# Nanobody design review: a carboxypeptidase regulatory-like domain target

The target was a carboxypeptidase regulatory-like domain-containing protein from Burkholderiaceae.

Target sequence: MKISWTGLFLALYWSLTSALAQTTSLLPETKNINGLMYMTGGIGSEESEAMQELGKKWPLLVEFSQDHPQRALWISDVQIKLSKKGSKTPSLEIVTEGPILLIDLPPGEYTIDAVFEGRPLKRNIKIEASKSNQLNLMWPIVK

Starting nanobody, numbered sequentially rather than by an antibody scheme: EVQLVESGGGVVQPGGSLRLSCVASRIDISDSLIAWYRQTPGNQRDWLATILNKLYISYADSVKGRFTVSRDNAKNTVYLQMNSLRPEDTALYYCRDVPSDYWGQGTLVTVSS

The two are predicted to dock like this:
Amino acid sequence: MKISWTGLFLALYWSLTSALAQTTSLLPETKNINGLMYMTGGIGSEESEAMQELGKKWPLLVEFSQDHPQRALWISDVQIKLSKKGSKTPSLEIVTEGPILLIDLPPGEYTIDAVFEGRPLKRNIKIEASKSNQLNLMWPIVK
Amino acid sequence: EVQLVESGGGVVQPGGSLRLSCVASRIDISDSLIAWYRQTPGNQRDWLATILNKLYISYADSVKGRFTVSRDNAKNTVYLQMNSLRPEDTALYYCRDVPSDYWGQGTLVTVSS
């Protein structure tokens, strides 16, 4: 009776993996705030590689990390506020769902305010048409 | 100097359909991220749909299930098929080449009784 149980597990496993493969997306959902499309994620190697490849066609790709003795570690749950220079109202205000953020920004100058575990970082960025713009925000080691 | 020309707008009754075209020149649309937007007077342009290839097509929630974006590479053209049109879909519709930030001049869609 041992062979019949093994056969049942293999058949069930194949059915489940086939169904999951047919419905699984390589990319997170594209979202929209104030006319700006964005995508947050990058959990796992397939999703992160797909987002980095798609990001070559997006105005801005942002990566989030924390420094460590061996190498920086990718992080999530970063509070992001992005504002066009001269505007008092943020263009985008979100919490990241992974270490990679794609943002569709018109050409111009922006300020990104980021908070990770209560620790702020601020960057001024310039977005230029027909250029791949990438930003790496890294928090230093705590202590 | 990318150029995009929208066409296919017009007047249609609620529940009707229209197909918009975005004809491109000076870029190969098969390798570019193309998006559709609409704008009503006094408001920001609203993102509707984006296509890069058959593996990346996305829609805003407001049009998902009613609008379909597609591409004809031989004609260097992106389409927006609009079904089940509602009065609130009345707007000026634009296509955009996202990498270059070039916008077409728009095509007007009016949905009214």

All structures and substitution effects were inferred from computational predictions, not measured.

## 1. Positions 33 and 100

With methionine in place of Leu33 in CDR1 and alanine in place of Ser100 in CDR3, the binder ranked lower than the starting design, which remained the incumbent. Leu33 had rested against target Lys57 and Trp58, whereas methionine reached only Trp58. Alanine, like serine, merely grazed target Ala129 and Ser130. Either substitution could have caused the decline.

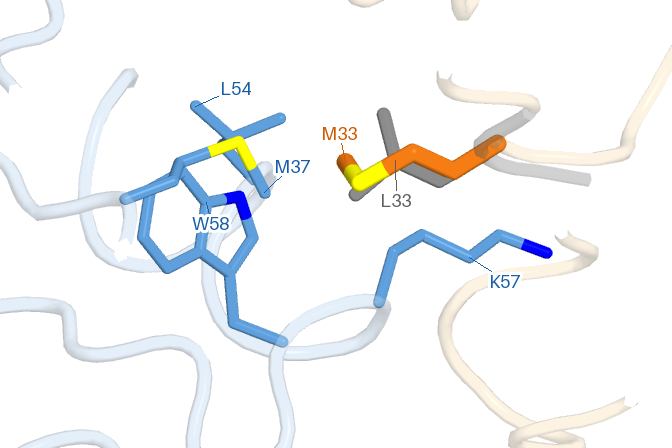
Methionine in place of Leu33 near target Lys57 and Trp58, with the old side chain gray, the new one orange and target residues blue. Only one of the repeated predictions is pictured each time, with dashes for its possible hydrogen bonds; only those that persist from model to model count as bonds in the text.

## 2. Positions 31 and 100

Glutamate in place of Asp31 in CDR1, with valine in place of Ser100, made predicted binding much weaker. Glutamate kept the backbone hydrogen bond to target Lys57 but lost the salt bridge, and binder Leu33 also parted from that lysine. Valine stayed at the fringe of the interface. Conserving a charge did not conserve its contacts, although valine may also have been costly.

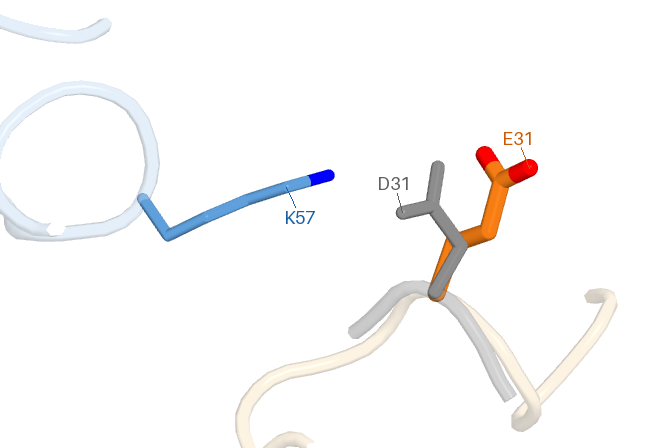
Glutamate in place of Asp31, beside target Lys57.

## 3. Positions 34 and 99

Methionine in place of Ile34 in CDR1 and leucine in place of Pro99 in CDR3 improved predicted binding, and this design became the incumbent. Leucine retained proline's backbone-to-backbone hydrogen bond with target Ser130 and added packing against Lys57, Trp58, Pro59 and the Ser130 to Ser132 loop. Burying more nonpolar surface there was a plausible source of the gain. Neither residue at position 34 made steady target contact, though an indirect contribution remained possible.

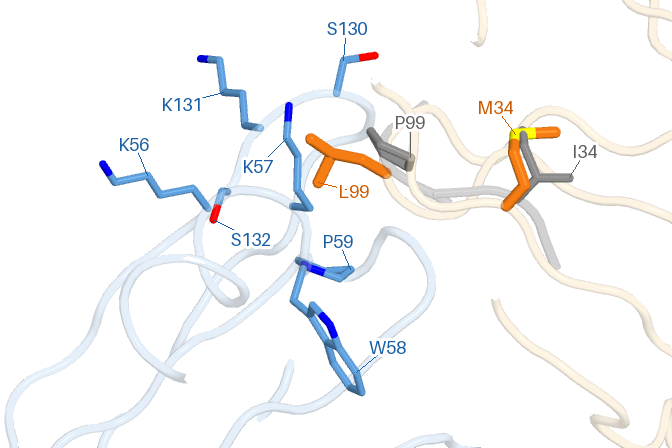
Leucine in place of Pro99 and methionine in place of Ile34, with target Lys56 to Pro59 and Ser130 to Ser132.

## 4. Positions 31 and 55

The design with proline in place of Asp31 and tyrosine in place of Leu55 in CDR2 ranked far below the incumbent. The backbone hydrogen bond from position 31 to target Lys57 survived, and position 55 had no consistent contact before or after. However, binder Tyr56 lost its hydrogen bond to target Thr30. Proline's rigidity or the new neighboring ring might have disturbed the loops.

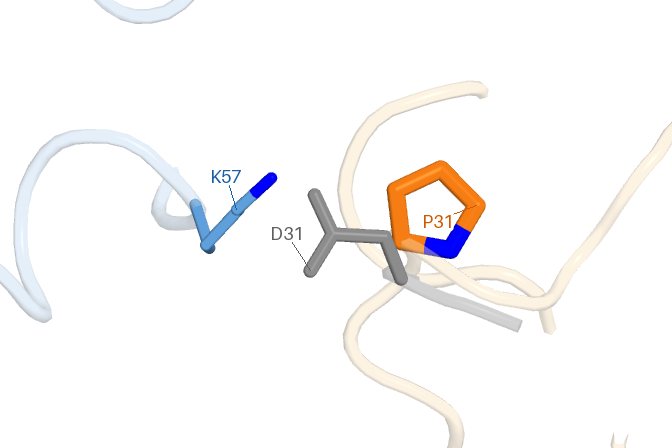
Proline in place of Asp31, beside target Lys57.

## 5. Positions 58 and 100

With isoleucine in place of Ser58 in CDR2 and arginine in place of Ser100, the modelled interface deteriorated. Isoleucine pressed against target Thr30, which serine had only brushed, while arginine gained nothing. Binder Trp47 lost contact with Thr30, Leu33 left target Lys57, and Tyr37 lost its hydrogen bond to target Asp104. The added bulk may have displaced existing interactions.

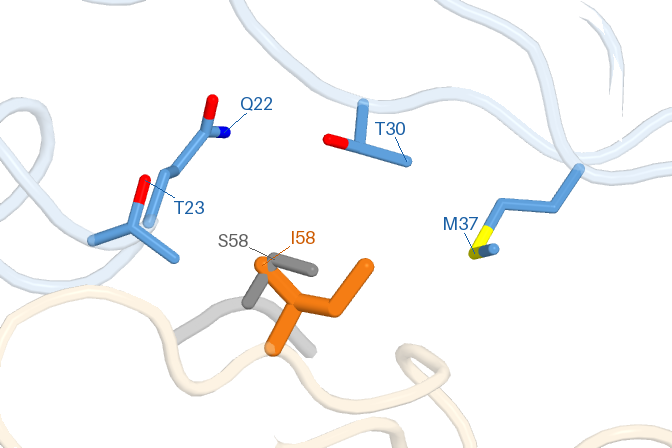
Isoleucine in place of Ser58, with target Thr30 and Met37.

## 6. Positions 32 and 33

Aspartate in place of Ser32 and methionine in place of Leu33, both in CDR1, strengthened the modelled interaction and were carried forward. Position 32 still lacked a steady partner, and methionine lay against target Lys57 and Trp58 as leucine had, so the contacts did not explain the gain. The contrast with design 1 suggested that the accompanying substitution or the surrounding sequence mattered.

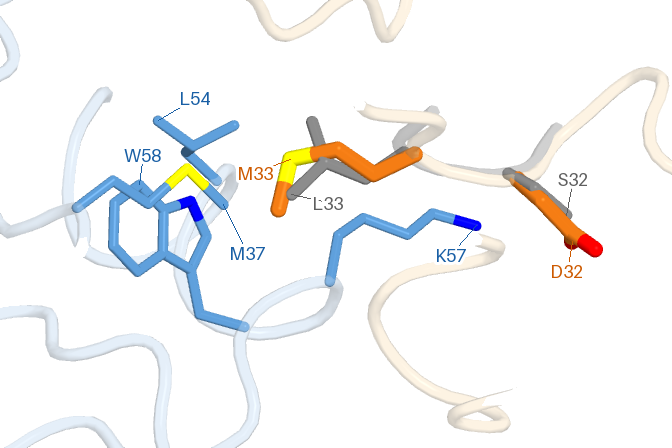
Methionine in place of Leu33 and aspartate in place of Ser32, with target Lys57 and Trp58.

## 7. Positions 56 and 100

Leucine in place of Tyr56 in CDR2, together with threonine in place of Ser100, greatly reduced predicted binding. Tyrosine had covered a hydrophobic patch of target Leu27, Met39 and Leu54 while hydrogen bonding to Thr30; Ser100 had been peripheral. The new complex could not be modelled reliably. Losing the ring and its hydroxyl was a likely cause, though not an isolated one.

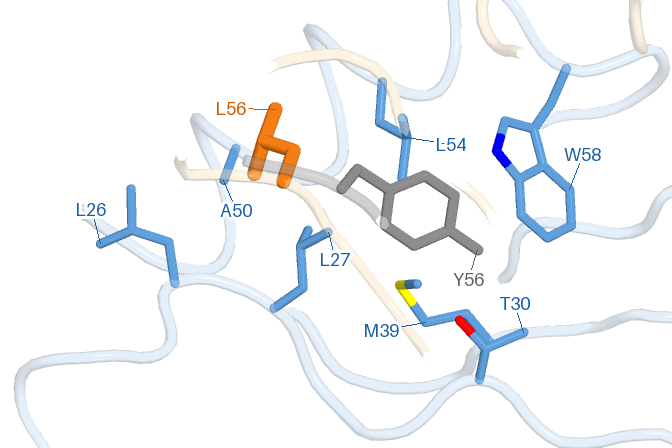
Leucine in place of Tyr56, with target Leu27, Thr30, Met39 and Leu54.

## 8. Positions 99 and 101

When CDR3 carried valine in place of Leu99 and serine in place of Asp101, the design ranked far lower. Valine kept the backbone bond with target Ser130 but exchanged packing on Pro59 for Lys57 and Trp58, and binder Val98 lost target Met37. Serine still touched target Pro107. The shorter, beta-branched valine may have seated the loop less well, though the lost charge could also have mattered.

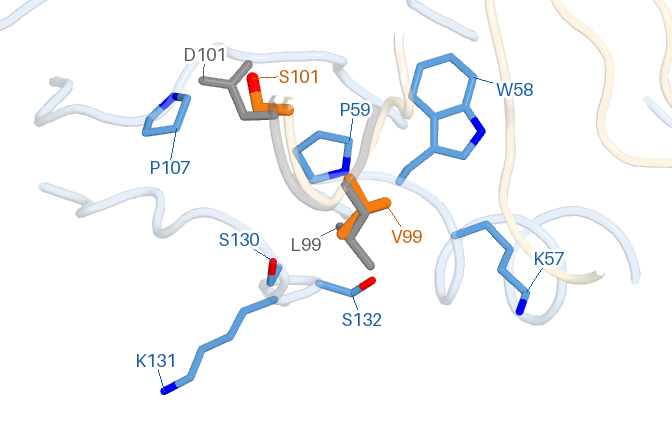
Valine in place of Leu99 and serine in place of Asp101, with target Lys57 to Pro59, Pro107 and Ser130.

## 9. Positions 53 and 101

Aspartate in place of Asn53 in CDR2 and asparagine in place of Asp101 left predicted binding essentially unchanged, and design 6 remained the incumbent. Position 53 had no stable contact in either form. Asparagine met target Pro107 as aspartate had, suggesting that this contact needed no charge. Binder Tyr56 lost its packing against target Leu27 without an evident net penalty.

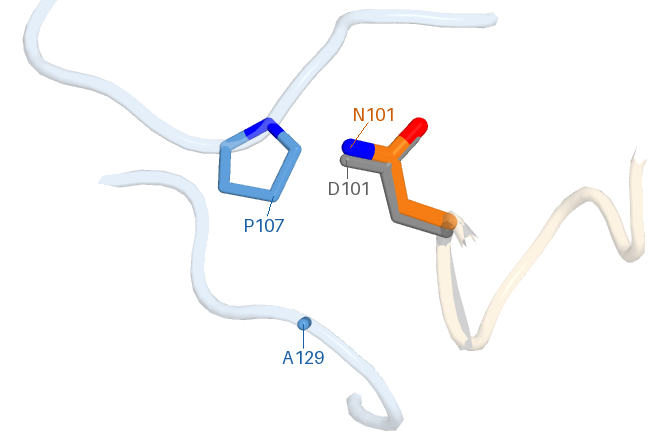
Asparagine in place of Asp101, near target Pro107 and Ala129.

## 10. Positions 53 and 58

Combining aspartate in place of Asn53 with alanine in place of Ser58 gave a design that ranked higher and became the incumbent. Asp53 again found no steady partner, and alanine kept serine's packing against target Thr30. A small nonpolar group may have suited the threonine's methyl better. Design 9 hinted that Asp53 contributed little, but neither substitution was tested alone.

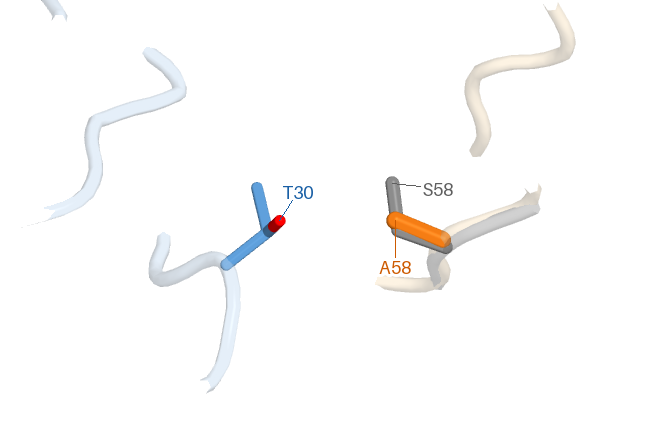
Alanine in place of Ser58, beside target Thr30.

## 11. Positions 52 and 100

With tryptophan in place of Leu52 in CDR2 and glutamine in place of Ser100, predicted binding was weaker. Tryptophan kept leucine's contact with target Lys57 and reached Leu54, glutamine hydrogen bonded to target Ser130, and binder Asp31 regained its salt bridge with Lys57. Binder Tyr56, however, lost target Met39. The large indole may have crowded that tyrosine, outweighing the added contacts.

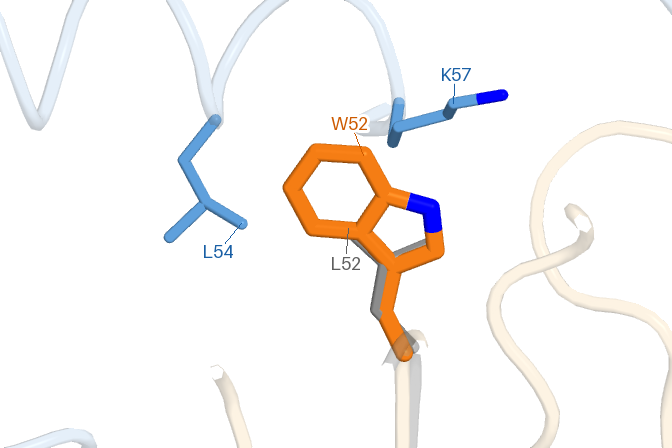
Tryptophan in place of Leu52, near target Leu54 and Lys57.

## 12. Positions 33 and 56

Phenylalanine in place of Met33 and leucine in place of Tyr56 made the modelled interaction far weaker. The old residues had engaged target Lys57 and Trp58 and the patch around Met39, respectively, but no dependable binding geometry emerged for their replacements. The resemblance to design 7 pointed toward the missing tyrosine and left phenylalanine's own effect unknown.

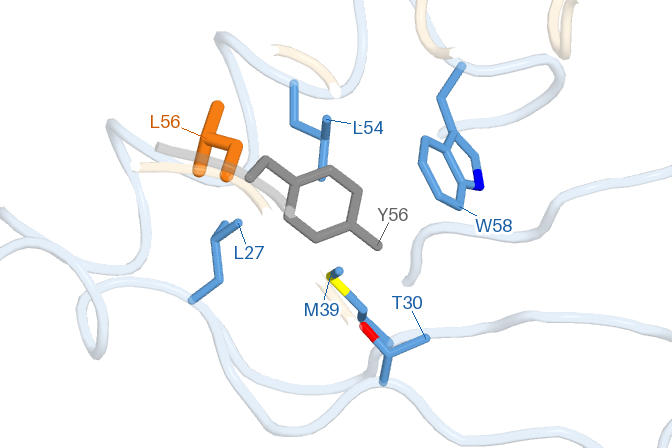
Leucine in place of Tyr56, among target Leu27, Thr30, Met39, Leu54 and Trp58.

## 13. Positions 56 and 96

A design bearing lysine in place of Tyr56 and histidine in place of Arg96 in CDR3 ranked much lower. Arg96 had formed a salt bridge with target Asp104, and the new design's placement was too uncertain to assign contacts. Charged lysine probably suited the tyrosine's hydrophobic patch poorly, while the shorter, mostly neutral histidine was unlikely to sustain the salt bridge.

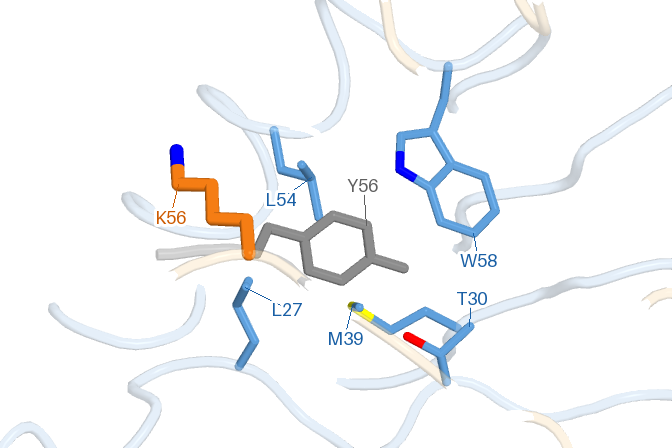
Lysine in place of Tyr56, laid onto the earlier design's pose, with target Leu27, Thr30, Met39 and Leu54.

## 14. Positions 31 and 50

With tyrosine in place of Asp31 and valine in place of Thr50 in CDR2, the design ranked about level with the incumbent, which was retained. Tyrosine preserved the bond to target Lys57, as a backbone interaction would allow. Valine, similar in shape to threonine, kept the packing against target Met37. Binder Leu99 lost target Pro59, suggesting that this contact alone was not decisive.

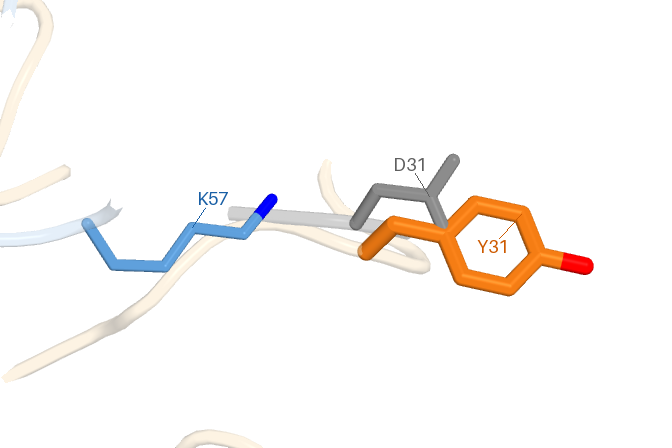
Tyrosine in place of Asp31, beside target Lys57.

## 15. Positions 52 and 99

Aspartate in place of Leu52 and phenylalanine in place of Leu99 sharply reduced predicted binding. Binder positions 52 and 33 both stopped packing against target Lys57, although binder Asp53 gained a salt bridge with it. Phenylalanine traded target Pro59 for Lys57, and framework Trp47 lost its backbone hydrogen bonds to target Asn32 and Gly35. The new charge pair apparently could not offset the disrupted fit.

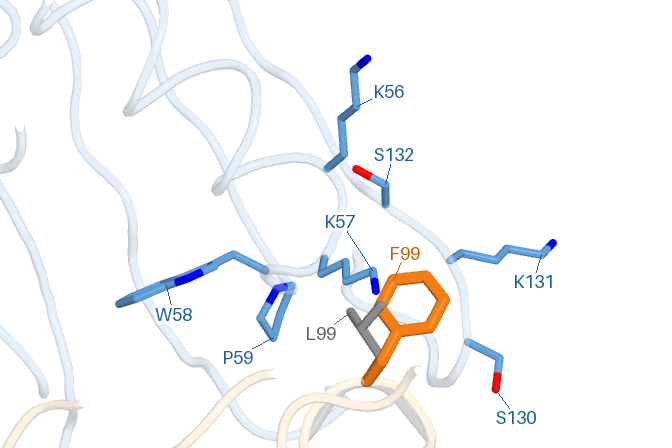
Phenylalanine in place of Leu99, with target Lys56 to Pro59 and Ser130 to Ser132.

## 16. Positions 33 and 52

With isoleucine in place of Met33 and valine in place of Leu52, the modelled interface deteriorated severely. Isoleucine still met target Lys57 and Trp58, but valine scarcely reached Lys57. Hydrogen bonds from framework Asp46 and Trp47 to target Asn32 vanished, as did that from Trp47 to Gly35. These seemingly conservative, beta-branched replacements may have shifted how the whole binder sat.

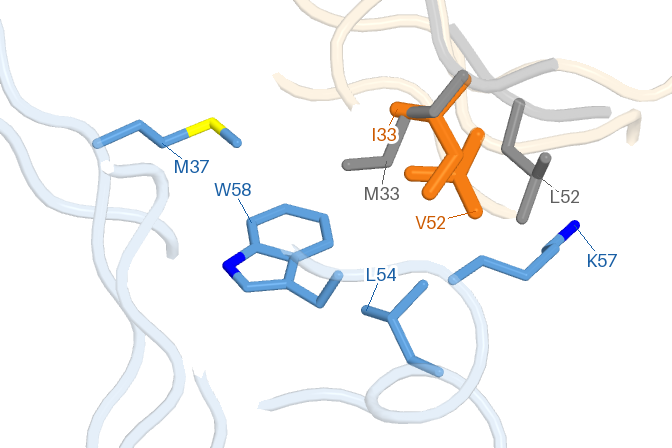
Isoleucine in place of Met33 and valine in place of Leu52, with target Met37, Leu54, Lys57 and Trp58.

## 17. Positions 56 and 96

Phenylalanine in place of Tyr56, paired with glutamate in place of Arg96, gave much weaker predicted binding. The ring still covered target Leu27, Met39 and Leu54 but had no hydroxyl to offer Thr30. Glutamate replaced the salt bridge to target Asp104 with neighboring negative charges, and binder Val98 and Leu99 lost target Met37 and Pro59, respectively. Repulsion probably contributed, but could not be separated from the lost hydrogen bond.

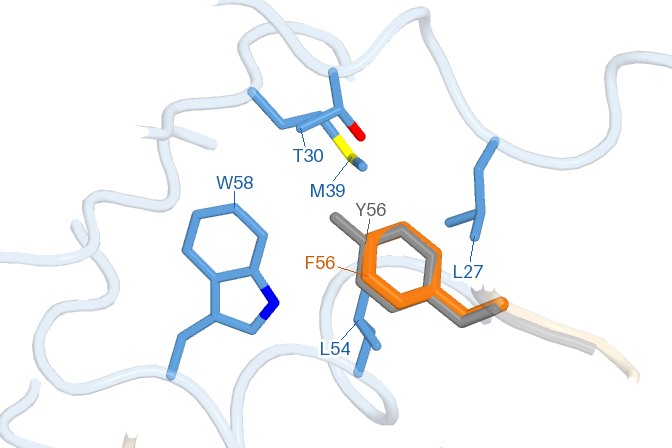
Phenylalanine in place of Tyr56, with target Leu27, Thr30, Met39 and Leu54.

## 18. Positions 56 and 99

With asparagine in place of Tyr56 and tyrosine in place of Leu99, the modelled interaction weakened greatly. Asparagine kept the hydrogen bond to target Thr30 but none of the hydrophobic packing. Tyr99 added a hydrogen bond to the backbone of target Ser130 and exchanged Pro59 for Lys57. Binder Asp31 and Met33 lost that lysine as Asp32 formed a salt bridge with it, and Asp46 lost target Asn32. The polar gains seemed a poor trade for the lost packing.

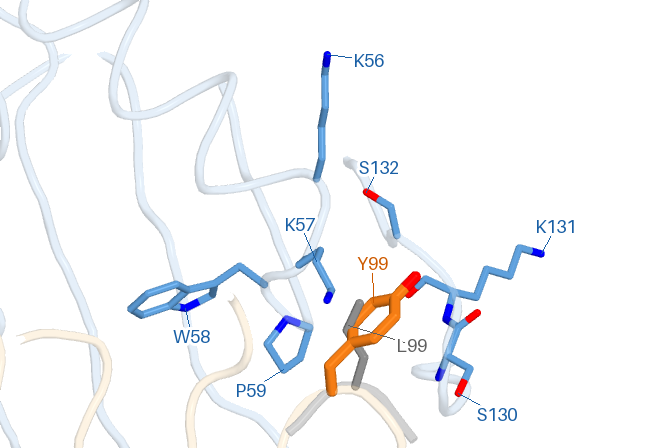
Tyrosine in place of Leu99, with target Lys56 to Pro59 and Ser130 to Ser132.

## The final design and what the predictions favored

Design 10 was the best overall and ranked far above the start, with a confidently predicted interface. It accumulated Asp32, Met33, Met34, Asp53, Ala58 and Leu99.

Final sequence: EVQLVESGGGVVQPGGSLRLSCVASRIDISDDMMAWYRQTPGNQRDWLATILDKLYIAYADSVKGRFTVSRDNAKNTVYLQMNSLRPEDTALYYCRDVLSDYWGQGTLVTVSS

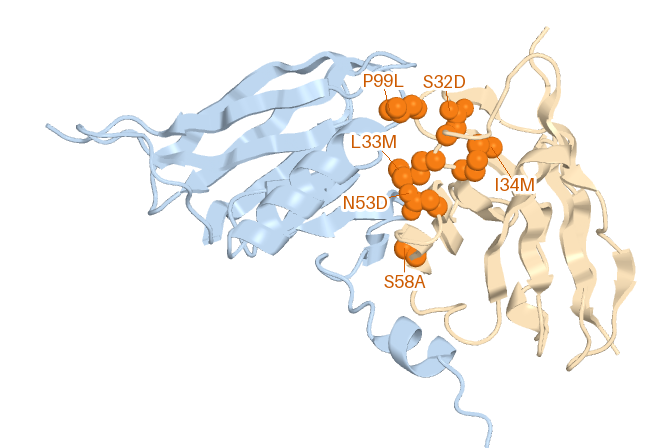
The final complex, with the target pale blue, the binder pale orange and side chains that differ from the start as orange spheres.

Because substitutions came in pairs, individual preferences remained inferences. The predictions favored tyrosine at binder position 56, providing both a ring for target Leu27, Met39 and Leu54 and a hydroxyl for Thr30. They also favored arginine at 96 opposite target Asp104, leucine at 99 against the Ser130 loop, leucine at 52 and flexible methionine at 33 along Lys57, and a small residue at 58 beside Thr30. Binder Tyr37, Asp46, Trp47 and Val98 were never varied, but losing their contacts accompanied lower rankings.

The predictions argued against an acid at 96, valine or aromatics at 99, and shorter or much bulkier residues at 52. Every design that replaced Tyr56 or Ser100 ranked lower, although serine's marginal contacts did not explain why. Overall, they favored preserving well-fitted nonpolar packing and framework hydrogen bonds over adding contacts at their expense.